The surface we are looking at belongs to a HEPN AbiU2-like domain-containing protein from Burkholderiaceae. It is built mostly from helices, with a few loop residues, and it mixes aromatic and aliphatic side chains with polar ones. Across it lay a 94-residue minibinder, making contact through its N-terminal loop and helices 2, 3 and 4.

Here is the target: MNAIEELLKEYRGEVNVTASSFYAWKSINSLAAHNPTLFQALQRNALSWNLIAHSLQITFFSAFGRLFDRDKRSLTARTFISKCEAAIDQFSKPAFEARRLASNHGVRPDYLDGYLPGVYEPVTADFQTLAAAITPCEAVYKTNYQPIRHKLIAHKDMATIGGKDALFAKTNIGEVEAIIEVLYQVAEVVEQLFNNGRRTNLVDHKLREEEYIRQDLESLLRKLAG

And here is the starting binder: GLKFKFFMGGMTPEEADEALDEIAEEMDKKDRKLFKKLIKEYKKLKNDEDADEKANKILQQLKTLVERLAKRQGEDDEDILWFLLYFFQLLLII

In silico complex, binder last:
Amino acid sequence: MNAIEELLKEYRGEVNVTASSFYAWKSINSLAAHNPTLFQALQRNALSWNLIAHSLQITFFSAFGRLFDRDKRSLTARTFISKCEAAIDQFSKPAFEARRLASNHGVRPDYLDGYLPGVYEPVTADFQTLAAAITPCEAVYKTNYQPIRHKLIAHKDMATIGGKDALFAKTNIGEVEAIIEVLYQVAEVVEQLFNNGRRTNLVDHKLREEEYIRQDLESLLRKLAG
Amino acid sequence: GLKFKFFMGGMTPEEADEALDEIAEEMDKKDRKLFKKLIKEYKKLKNDEDADEKANKILQQLKTLVERLAKRQGEDDEDILWFLLYFFQLLLII
């Protein structure tokens, strides 16, 4: 497997864990807050649902934190982009052609001659644009979320450590969703560059995972209420 | 306050009760009395499957009080949602 293909798979995997855990937690609680019948279904098995909600929160902060880890040897949003840029020759038209031949057992696909003239070859500025989008996300993470994760990893209960200063860390649902969206968009832009030879903008890609997760959870909760 | 309590792992029912009392203390006197009364009533009804309609009415009243508190403190729609999620998690813990 190509090194960039492996990096993209691993990065996308962390983004998916981050998004799925956050939106599952948000969906359970939002459905409950807006539907008293669904809240009472949760209440009948409150121990289980409290455990599930706590596990989703732990999973979210663990994956979210890994994507913004300070260790330069870790796979983060920053190091993912840097490693792709350092291997920019793997995004060339000849490299694209070689991968399409290899994936077809060395036999040239019928479409390839018509496709190759349109293959985009990225330049360093394309990756610098992705890095620029990540920079403000890193700043928000460091200020508002890193202290929470540090206390969560070091100790069992964020609410009981250090009095009120630990309790008043600034967080916001819209802020988290905006960061998750950028993380997803970076993966999609690199996917298009590497696997399709296409240049796209970050804003061309929309994360739709919340809708699917919410619909699935609502179906489950209505069965339990039932 | 409300924004940091996104993570409440390991909170005991006693700690959740204290958090609900803190919320009540932010309300005006009239709303605080009603809120505390409704919490007490909900605790009696929450495990009674035959009381679902009465419990639903209490939950709607509690939601209204919490929304009013958040709006009075100048929270926008996203911060009101955040506060509601926090509040309902507390109810699930008690």

Every structure and every effect on binding here was computed, and none was measured at the bench. Each variant was made from the best design so far, which I'll call the baseline. Residues belong to the binder unless I assign them to the target.

## Variant 1: helix 3

We begin with D52->E and L59->P. D52 formed a salt bridge with target R44 and a backbone hydrogen bond to target Q40, while L59 rested against target P36, F39 and Q40. Placed in the baseline, the pair shifted predicted binding very unfavorably and was dropped. No reliable bound arrangement emerged. Proline disrupts helices, so I suspect L59->P, though it was never tried alone.

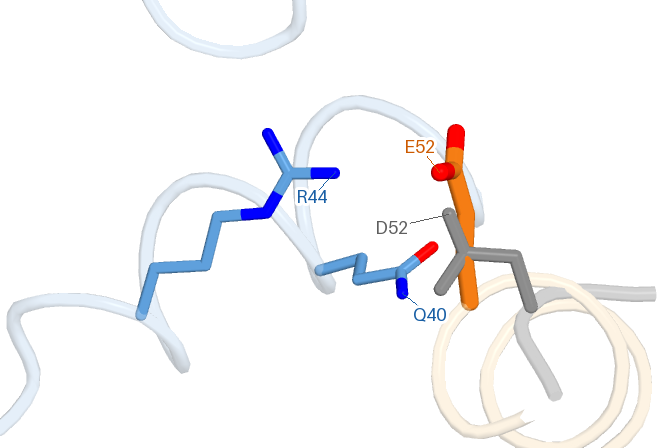
D52->E is shown with the old side chain in gray, the new one in orange, and target Q40 and R44 in blue. In every panel, a dashed line is a polar contact in that particular model; the text counts only contacts that most of the models share.

## Variant 2: positions 9, 42 and 92

Next came G9->N, Y42->F and L92->Y. G9 grazed target H54 and Q57, Y42 leaned on target F39, and L92 nestled among target F39, L42, Q43, A46 and N50. With these installed, the design was predicted to be a far inferior binder, and the baseline stayed. The variant could not be placed with confidence. Tyrosine may have been too large for the leucine's niche.

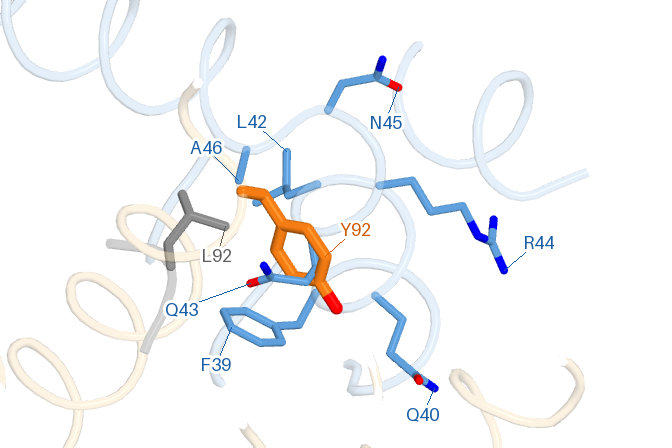
L92->Y, laid onto the earlier pose, is shown with target F39, L42, Q43 and A46.

## Variant 3: three hydrophobic residues

Now take F7->M, L59->R and F88->L. F7 lay against target Q57 and F61, L59 against target P36, F39 and Q40, and F88 against target A33 and F39. In the prediction, this variant came out far behind the baseline and was discarded. Its position on the target was uncertain, but putting a charge by target F39 while removing aromatic rings plausibly spoiled the hydrophobic fit.

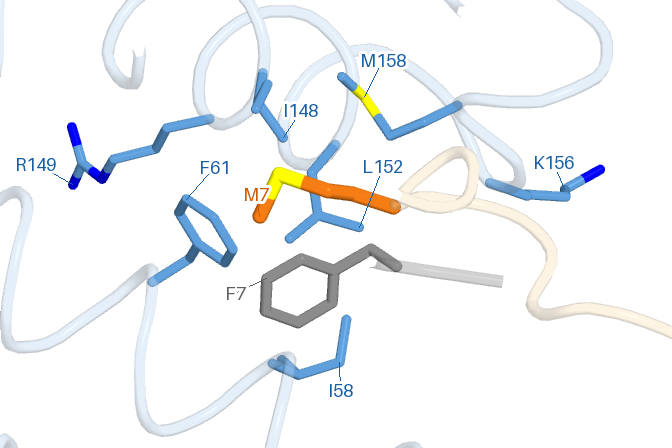
F7->M, laid onto the earlier pose, is shown with target I58, F61, I148 and L152.

## Variant 4: positions 61, 63 and 81

Here the mutations were Q61->K, K63->H and L81->E. Q61 had no lasting contact, K63 brushed target A33 and H34, and L81 just reached target H34. With these introduced, predicted affinity rose sharply, and this became the baseline. H63 hydrogen-bonded to the backbone of target A33, and E81 to target S30 and H34, while K61 stayed clear. Giving these polar groups partners probably helped, though the credit cannot be divided.

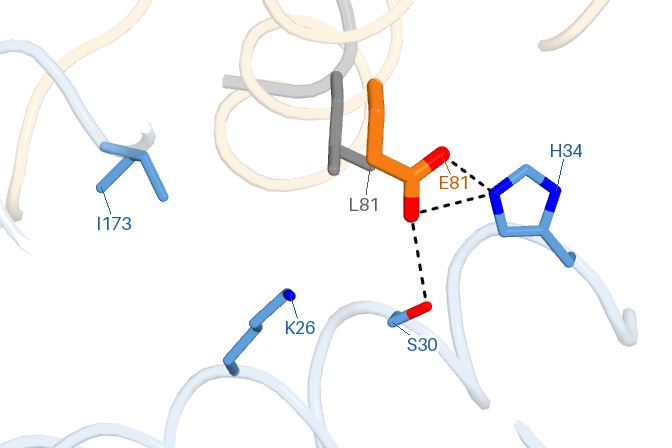
L81->E is shown with target K26, S30, H34 and I173.

## Variant 5: position 52

D52->S came alone, replacing the aspartate that paired with target R44. The substitution enhanced predicted affinity and was carried forward. S52 gave up the salt bridge but kept the backbone hydrogen bond to target Q40, and Y42 gained a hydrogen bond to target Q43. Perhaps the salt bridge was worth little, and a smaller side chain let the neighboring helix settle.

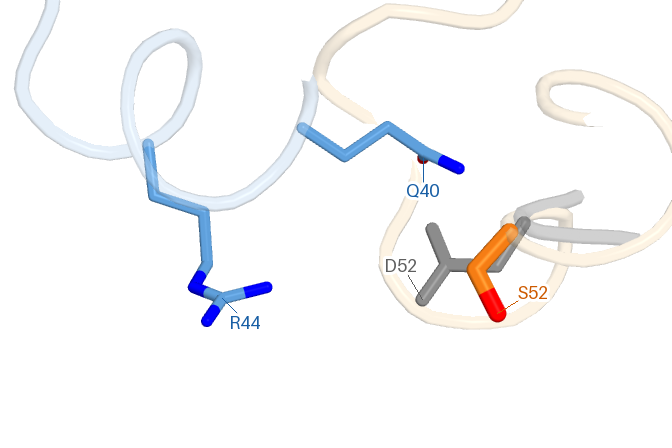
D52->S is shown beside target Q40 and R44.

## Variant 6: positions 5 and 82

K5->S and W82->E changed a lysine lying against target F168 and a tryptophan lying against target I173. Placed in the baseline, they shifted computed binding favorably, and both were kept. S5 only skimmed target T171, but E82 contacted target N172 and I173 and hydrogen-bonded to the latter's backbone. E78 also no longer sat near the like charge of target E177. Those gains may have outweighed the loss of D79's hydrogen bond to target N172 and L85's contact with target W25.

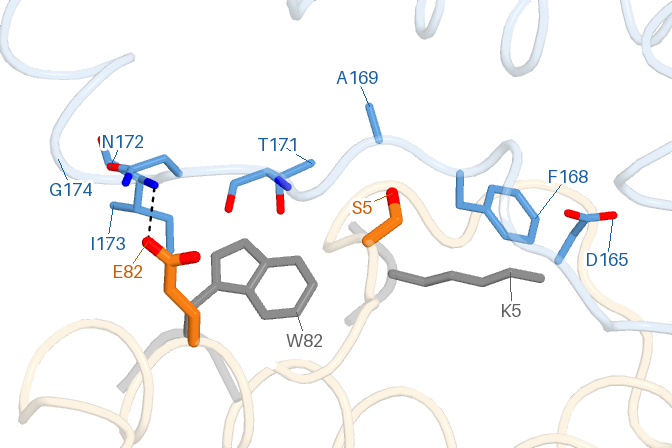
W82->E and K5->S are shown with target F168, T171, N172 and I173.

## Variant 7: position 81

E81->F replaced the glutamate that hydrogen-bonded to target S30 and H34. With it installed, the design was modelled as a far inferior binder, so E81 stayed. The ring lay against target K26, S30 and H34 but could not make those bonds. Because this mutation stood alone, it is our clearest sign that this patch rewards hydrogen bonding over hydrophobic coverage.

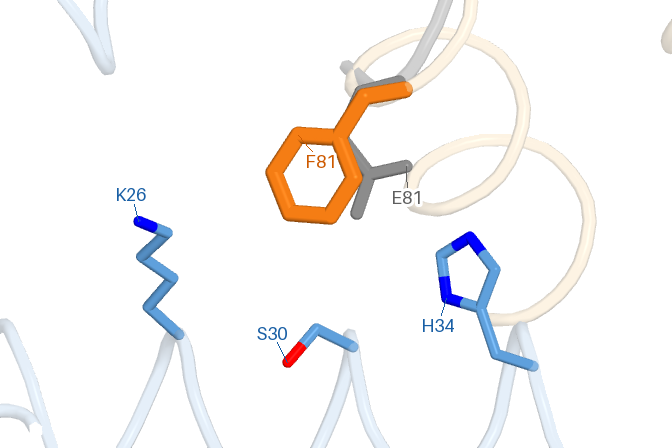
E81->F is shown with target K26, S30 and H34.

## Variant 8: positions 15, 22 and 91

Consider E15->S, E22->K and L91->W. E15 grazed target T160 and G163, E22 grazed target K164, and L91 rested on target F39. The variant came out far behind the baseline in the prediction and was set aside. S15 and K22 had no persistent contacts. W91 still met target F39 and added a backbone hydrogen bond to target Q43, but L92 lost its packing against target A46 and N50. The bulky indole may have dislodged its neighbor.

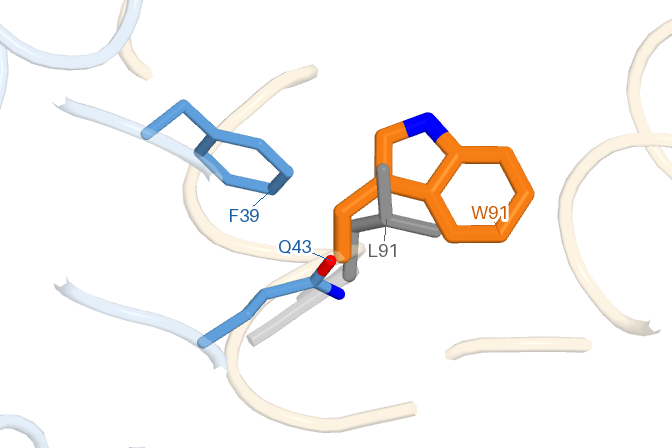
L91->W is shown beside target F39 and Q43.

## Variant 9: position 38

L38->A shortened a helix 2 residue that had no regular contact with the target. With it introduced, predicted affinity held about steady, and the baseline kept its leucine. Alanine made no lasting contact either, which probably explains the indifference.

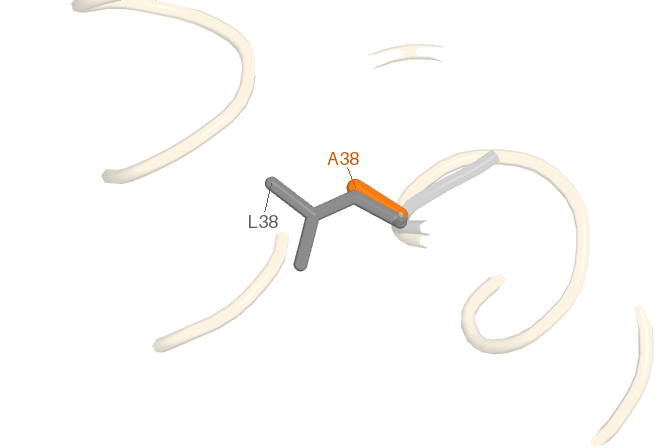
L38->A is shown with no target residue near enough to draw.

## Variant 10: positions 4, 6 and 93

Then came F4->Y, F6->L and I93->W. F6 sat among target F22, W25, T171 and I173, whereas F4 merely brushed target A169 and T171, and I93 target N50. The substitutions reduced predicted affinity and were not kept. Y4 remained peripheral, and L6 lost target F22 and T171. W93 settled against target N50, while L92 lost its backbone hydrogen bond to that residue. Either site could have been responsible.

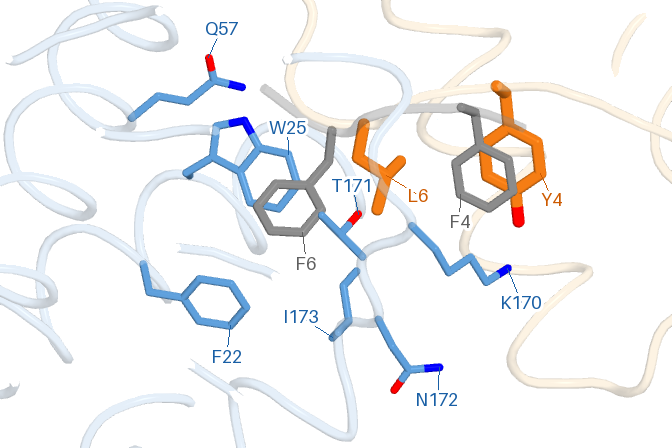
F6->L and F4->Y are shown with target F22, W25, Q57, K170 and I173.

## Variant 11: positions 6, 78 and 92

F6->V, E78->M and L92->S changed the ring by target F22 and W25, a glutamate just reaching target G174, and the leucine in the niche by target F39. Placed in the baseline, they shifted modelled binding unfavorably and were dropped. V6 held target W25 and I173, and M78 made no stable contact. S92 kept target F39 and its backbone bond to target N50 but lost target L42, Q43 and A46, suggesting that serine underfilled the niche.

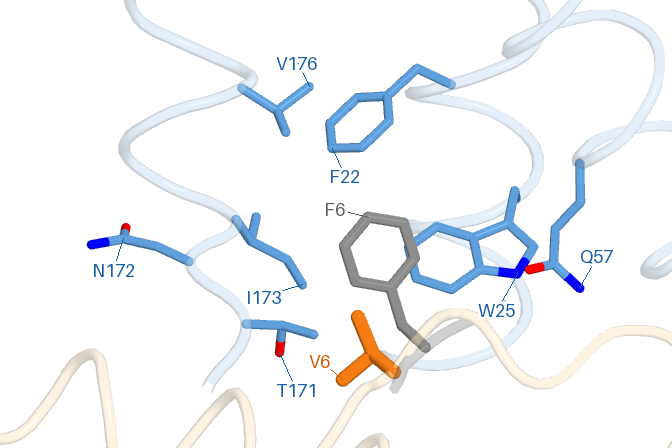
F6->V is shown with target F22, W25, Q57 and I173.

## Variant 12: positions 42, 81 and 82

Y42->L, E81->T and E82->L each replaced a hydrogen-bonding residue. Y42 bonded to target Q43, E81 to target S30 and H34, and E82 to the backbone of target I173. With these installed, the design was expected to be a far inferior binder, and the baseline stood. No dependable complex emerged. Losing those polar interactions is a likely cause, consistent with what E81->F showed.

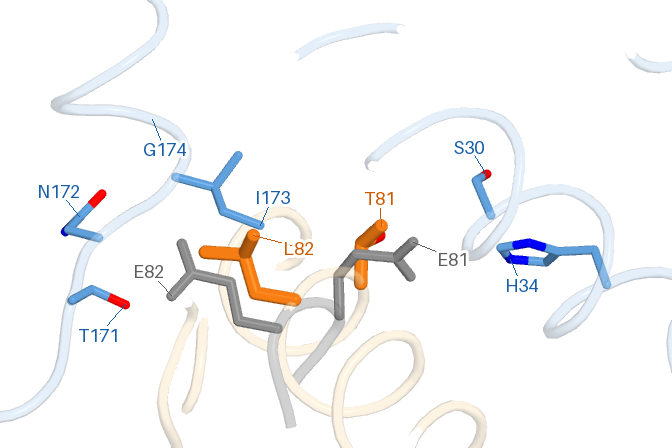
E82->L and E81->T are shown with target S30, H34, N172 and I173.

## Variant 13: positions 7, 79 and 84

Now try F7->W, D79->N and L84->N. F7 contacted target F60, F61, L152 and T171, D79 had no consistent partner, and L84 skimmed target A33 and H34. This variant was computed to come out far behind the baseline and was discarded. W7 lay against target Q57, F61 and F168, while the asparagines made only glancing contacts. The larger ring may not have fitted where phenylalanine sat.

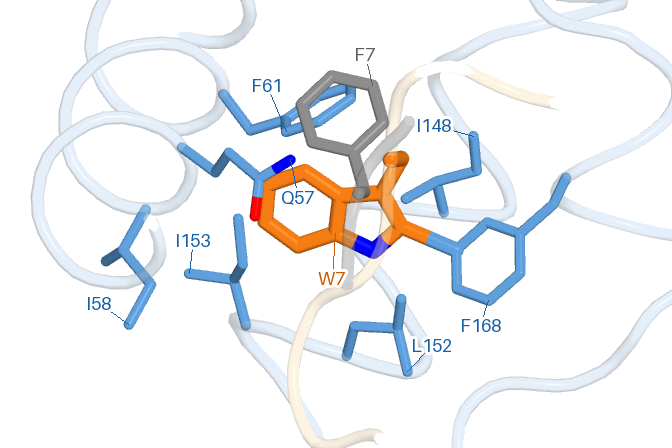
F7->W is shown with target Q57, F61, L152 and F168.

## Variant 14: positions 7, 78 and 85

F7->L changed that same ring, alongside E78->N near target G174 and L85->Q, where leucine rested on target N29 and S30. With these introduced, predicted affinity fell, and the baseline remained. Q85 kept the leucine's partners, but neither L7 nor N78 held on to the target. The binder shifted, and E81 lost its hydrogen bond to target S30. Possibly the F7 ring had helped hold the whole binder in register.

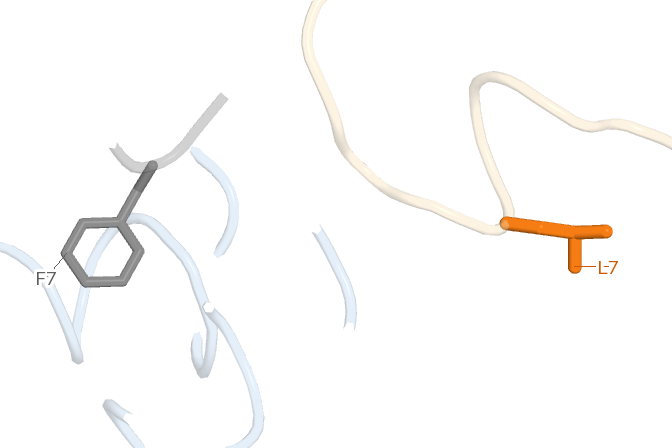
F7->L is shown with the old binder laid onto the new pose and no target residue near enough to draw.

## Variant 15: positions 6, 8 and 53

The mutations here were F6->I, M8->I and E53->K. F6 touched target F22, W25, T171 and I173, both F6 and M8 made backbone hydrogen bonds to target Q57, and E53 had no lasting contact. The substitutions enhanced predicted affinity, giving a new baseline. I6 retained target W25 and I173, I8 only brushed target Q57, and K53 stayed clear. Meanwhile F7 gained target F22 and W25, and G10 made a backbone hydrogen bond to target H54. The loop seems to have repacked favorably, though no single mutation can claim that.

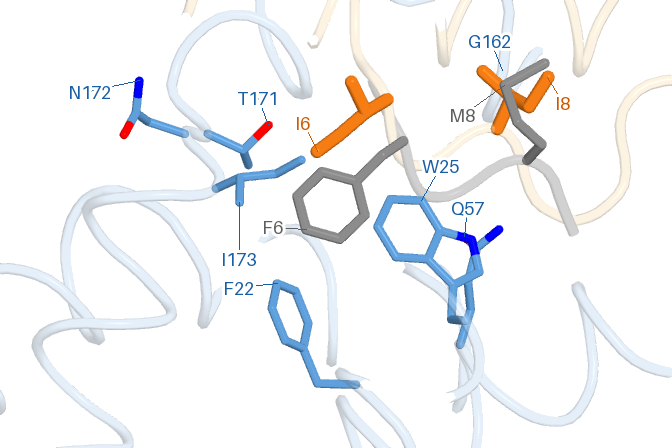
F6->I and M8->I are shown with target F22, W25, Q57 and I173.

## Variant 16: positions 11, 42 and 88

Next were M11->F, Y42->I and F88->Y. M11 lay on target G162, Y42 engaged target F39 and Q43, and F88 covered target A33 and F39. Placed in the baseline, these shifted predicted binding unfavorably and were left behind. F11 moved to target I161 and Y88 kept the same partners, but I42 lost touch with the target. I suspect isoleucine lacked the reach and the hydroxyl that tyrosine had supplied.

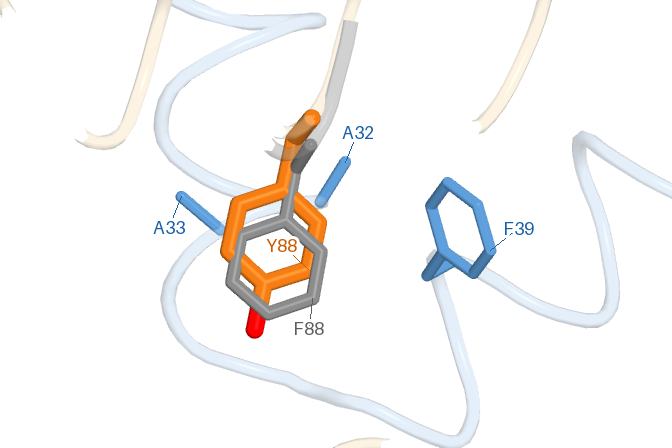
F88->Y is shown with target A32, A33 and F39.

## Variant 17: positions 9, 78 and 79

Take G9->P, E78->F and D79->G. The backbone of G9 hydrogen-bonded to target Q57, E78 now bonded to the backbone of target G174, and D79 grazed target N172. With these installed, the design was predicted to be a roughly equivalent binder, so the baseline was retained. P9 rested against target Q57 and L152, and I8 gained a backbone bond to target Q57, while F78 and G79 had no stable contacts. Gains and losses may have cancelled.

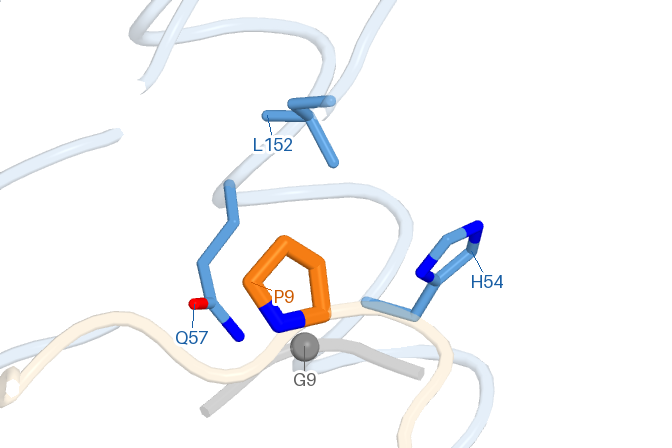
G9->P is shown with target H54, Q57 and L152.

## Variant 18: leucines of helix 4

L85->Y, L91->I and L92->R changed leucines lying, respectively, on target N29 and S30, on target F39, and in the adjoining niche. The variant came out far behind the baseline in the prediction and was dropped. Y85 added a hydrogen bond to target S30, and I91 kept target F39. R92 hydrogen-bonded to target N29 and N50 but left target L42, Q43 and A46. The new bonds apparently could not replace a well-filled niche.

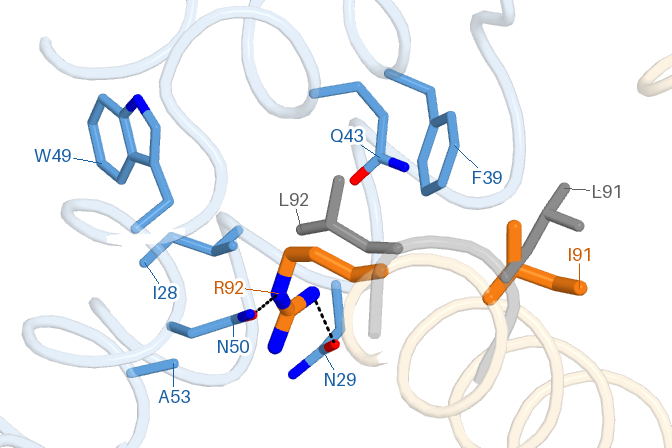
L92->R and L91->I are shown with target N29, F39, Q43 and N50.

## What this target wants

The best design was variant 15, predicted to bind far better than the start. It carried K5->S, F6->I, M8->I, D52->S, E53->K, Q61->K, K63->H, L81->E and W82->E.

Here is its sequence: GLKFSIFIGGMTPEEADEALDEIAEEMDKKDRKLFKKLIKEYKKLKNDEDASKKANKILQKLHTLVERLAKRQGEDDEDIEEFLLYFFQLLLII

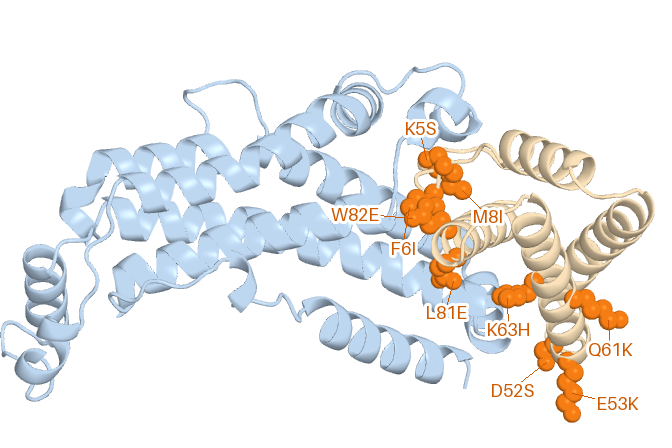
The final complex is shown with the target in pale blue, the binder in pale orange, and side chains that differ from the start as orange spheres.

So what did the predictions favor? Around target F39, they favored a hydrophobic cluster of Y42, L59, F88, L91 and L92, with leucine filling the niche at 92 and a small serine nearby at 52. Along helix 4, they favored hydrogen-bonding glutamates, E81 for target S30 and H34, and E82 for the backbone of target I173. In the loop, they favored phenylalanine at 7 against target F22, W25 and F61, with a hydrophobic neighbor at 6. Isoleucine there was part of a gain, while leucine and valine, with the same packing partners, were part of losses, so those contacts alone did not explain the difference.

The predictions argued most directly against trading E81's hydrogen bonds for an aromatic ring. More tentatively, since these mutations came in groups, they favored leaving F7 and Y42 alone, keeping proline and arginine out of position 59, and avoiding bulkier or polar replacements for the leucines at the end of helix 4.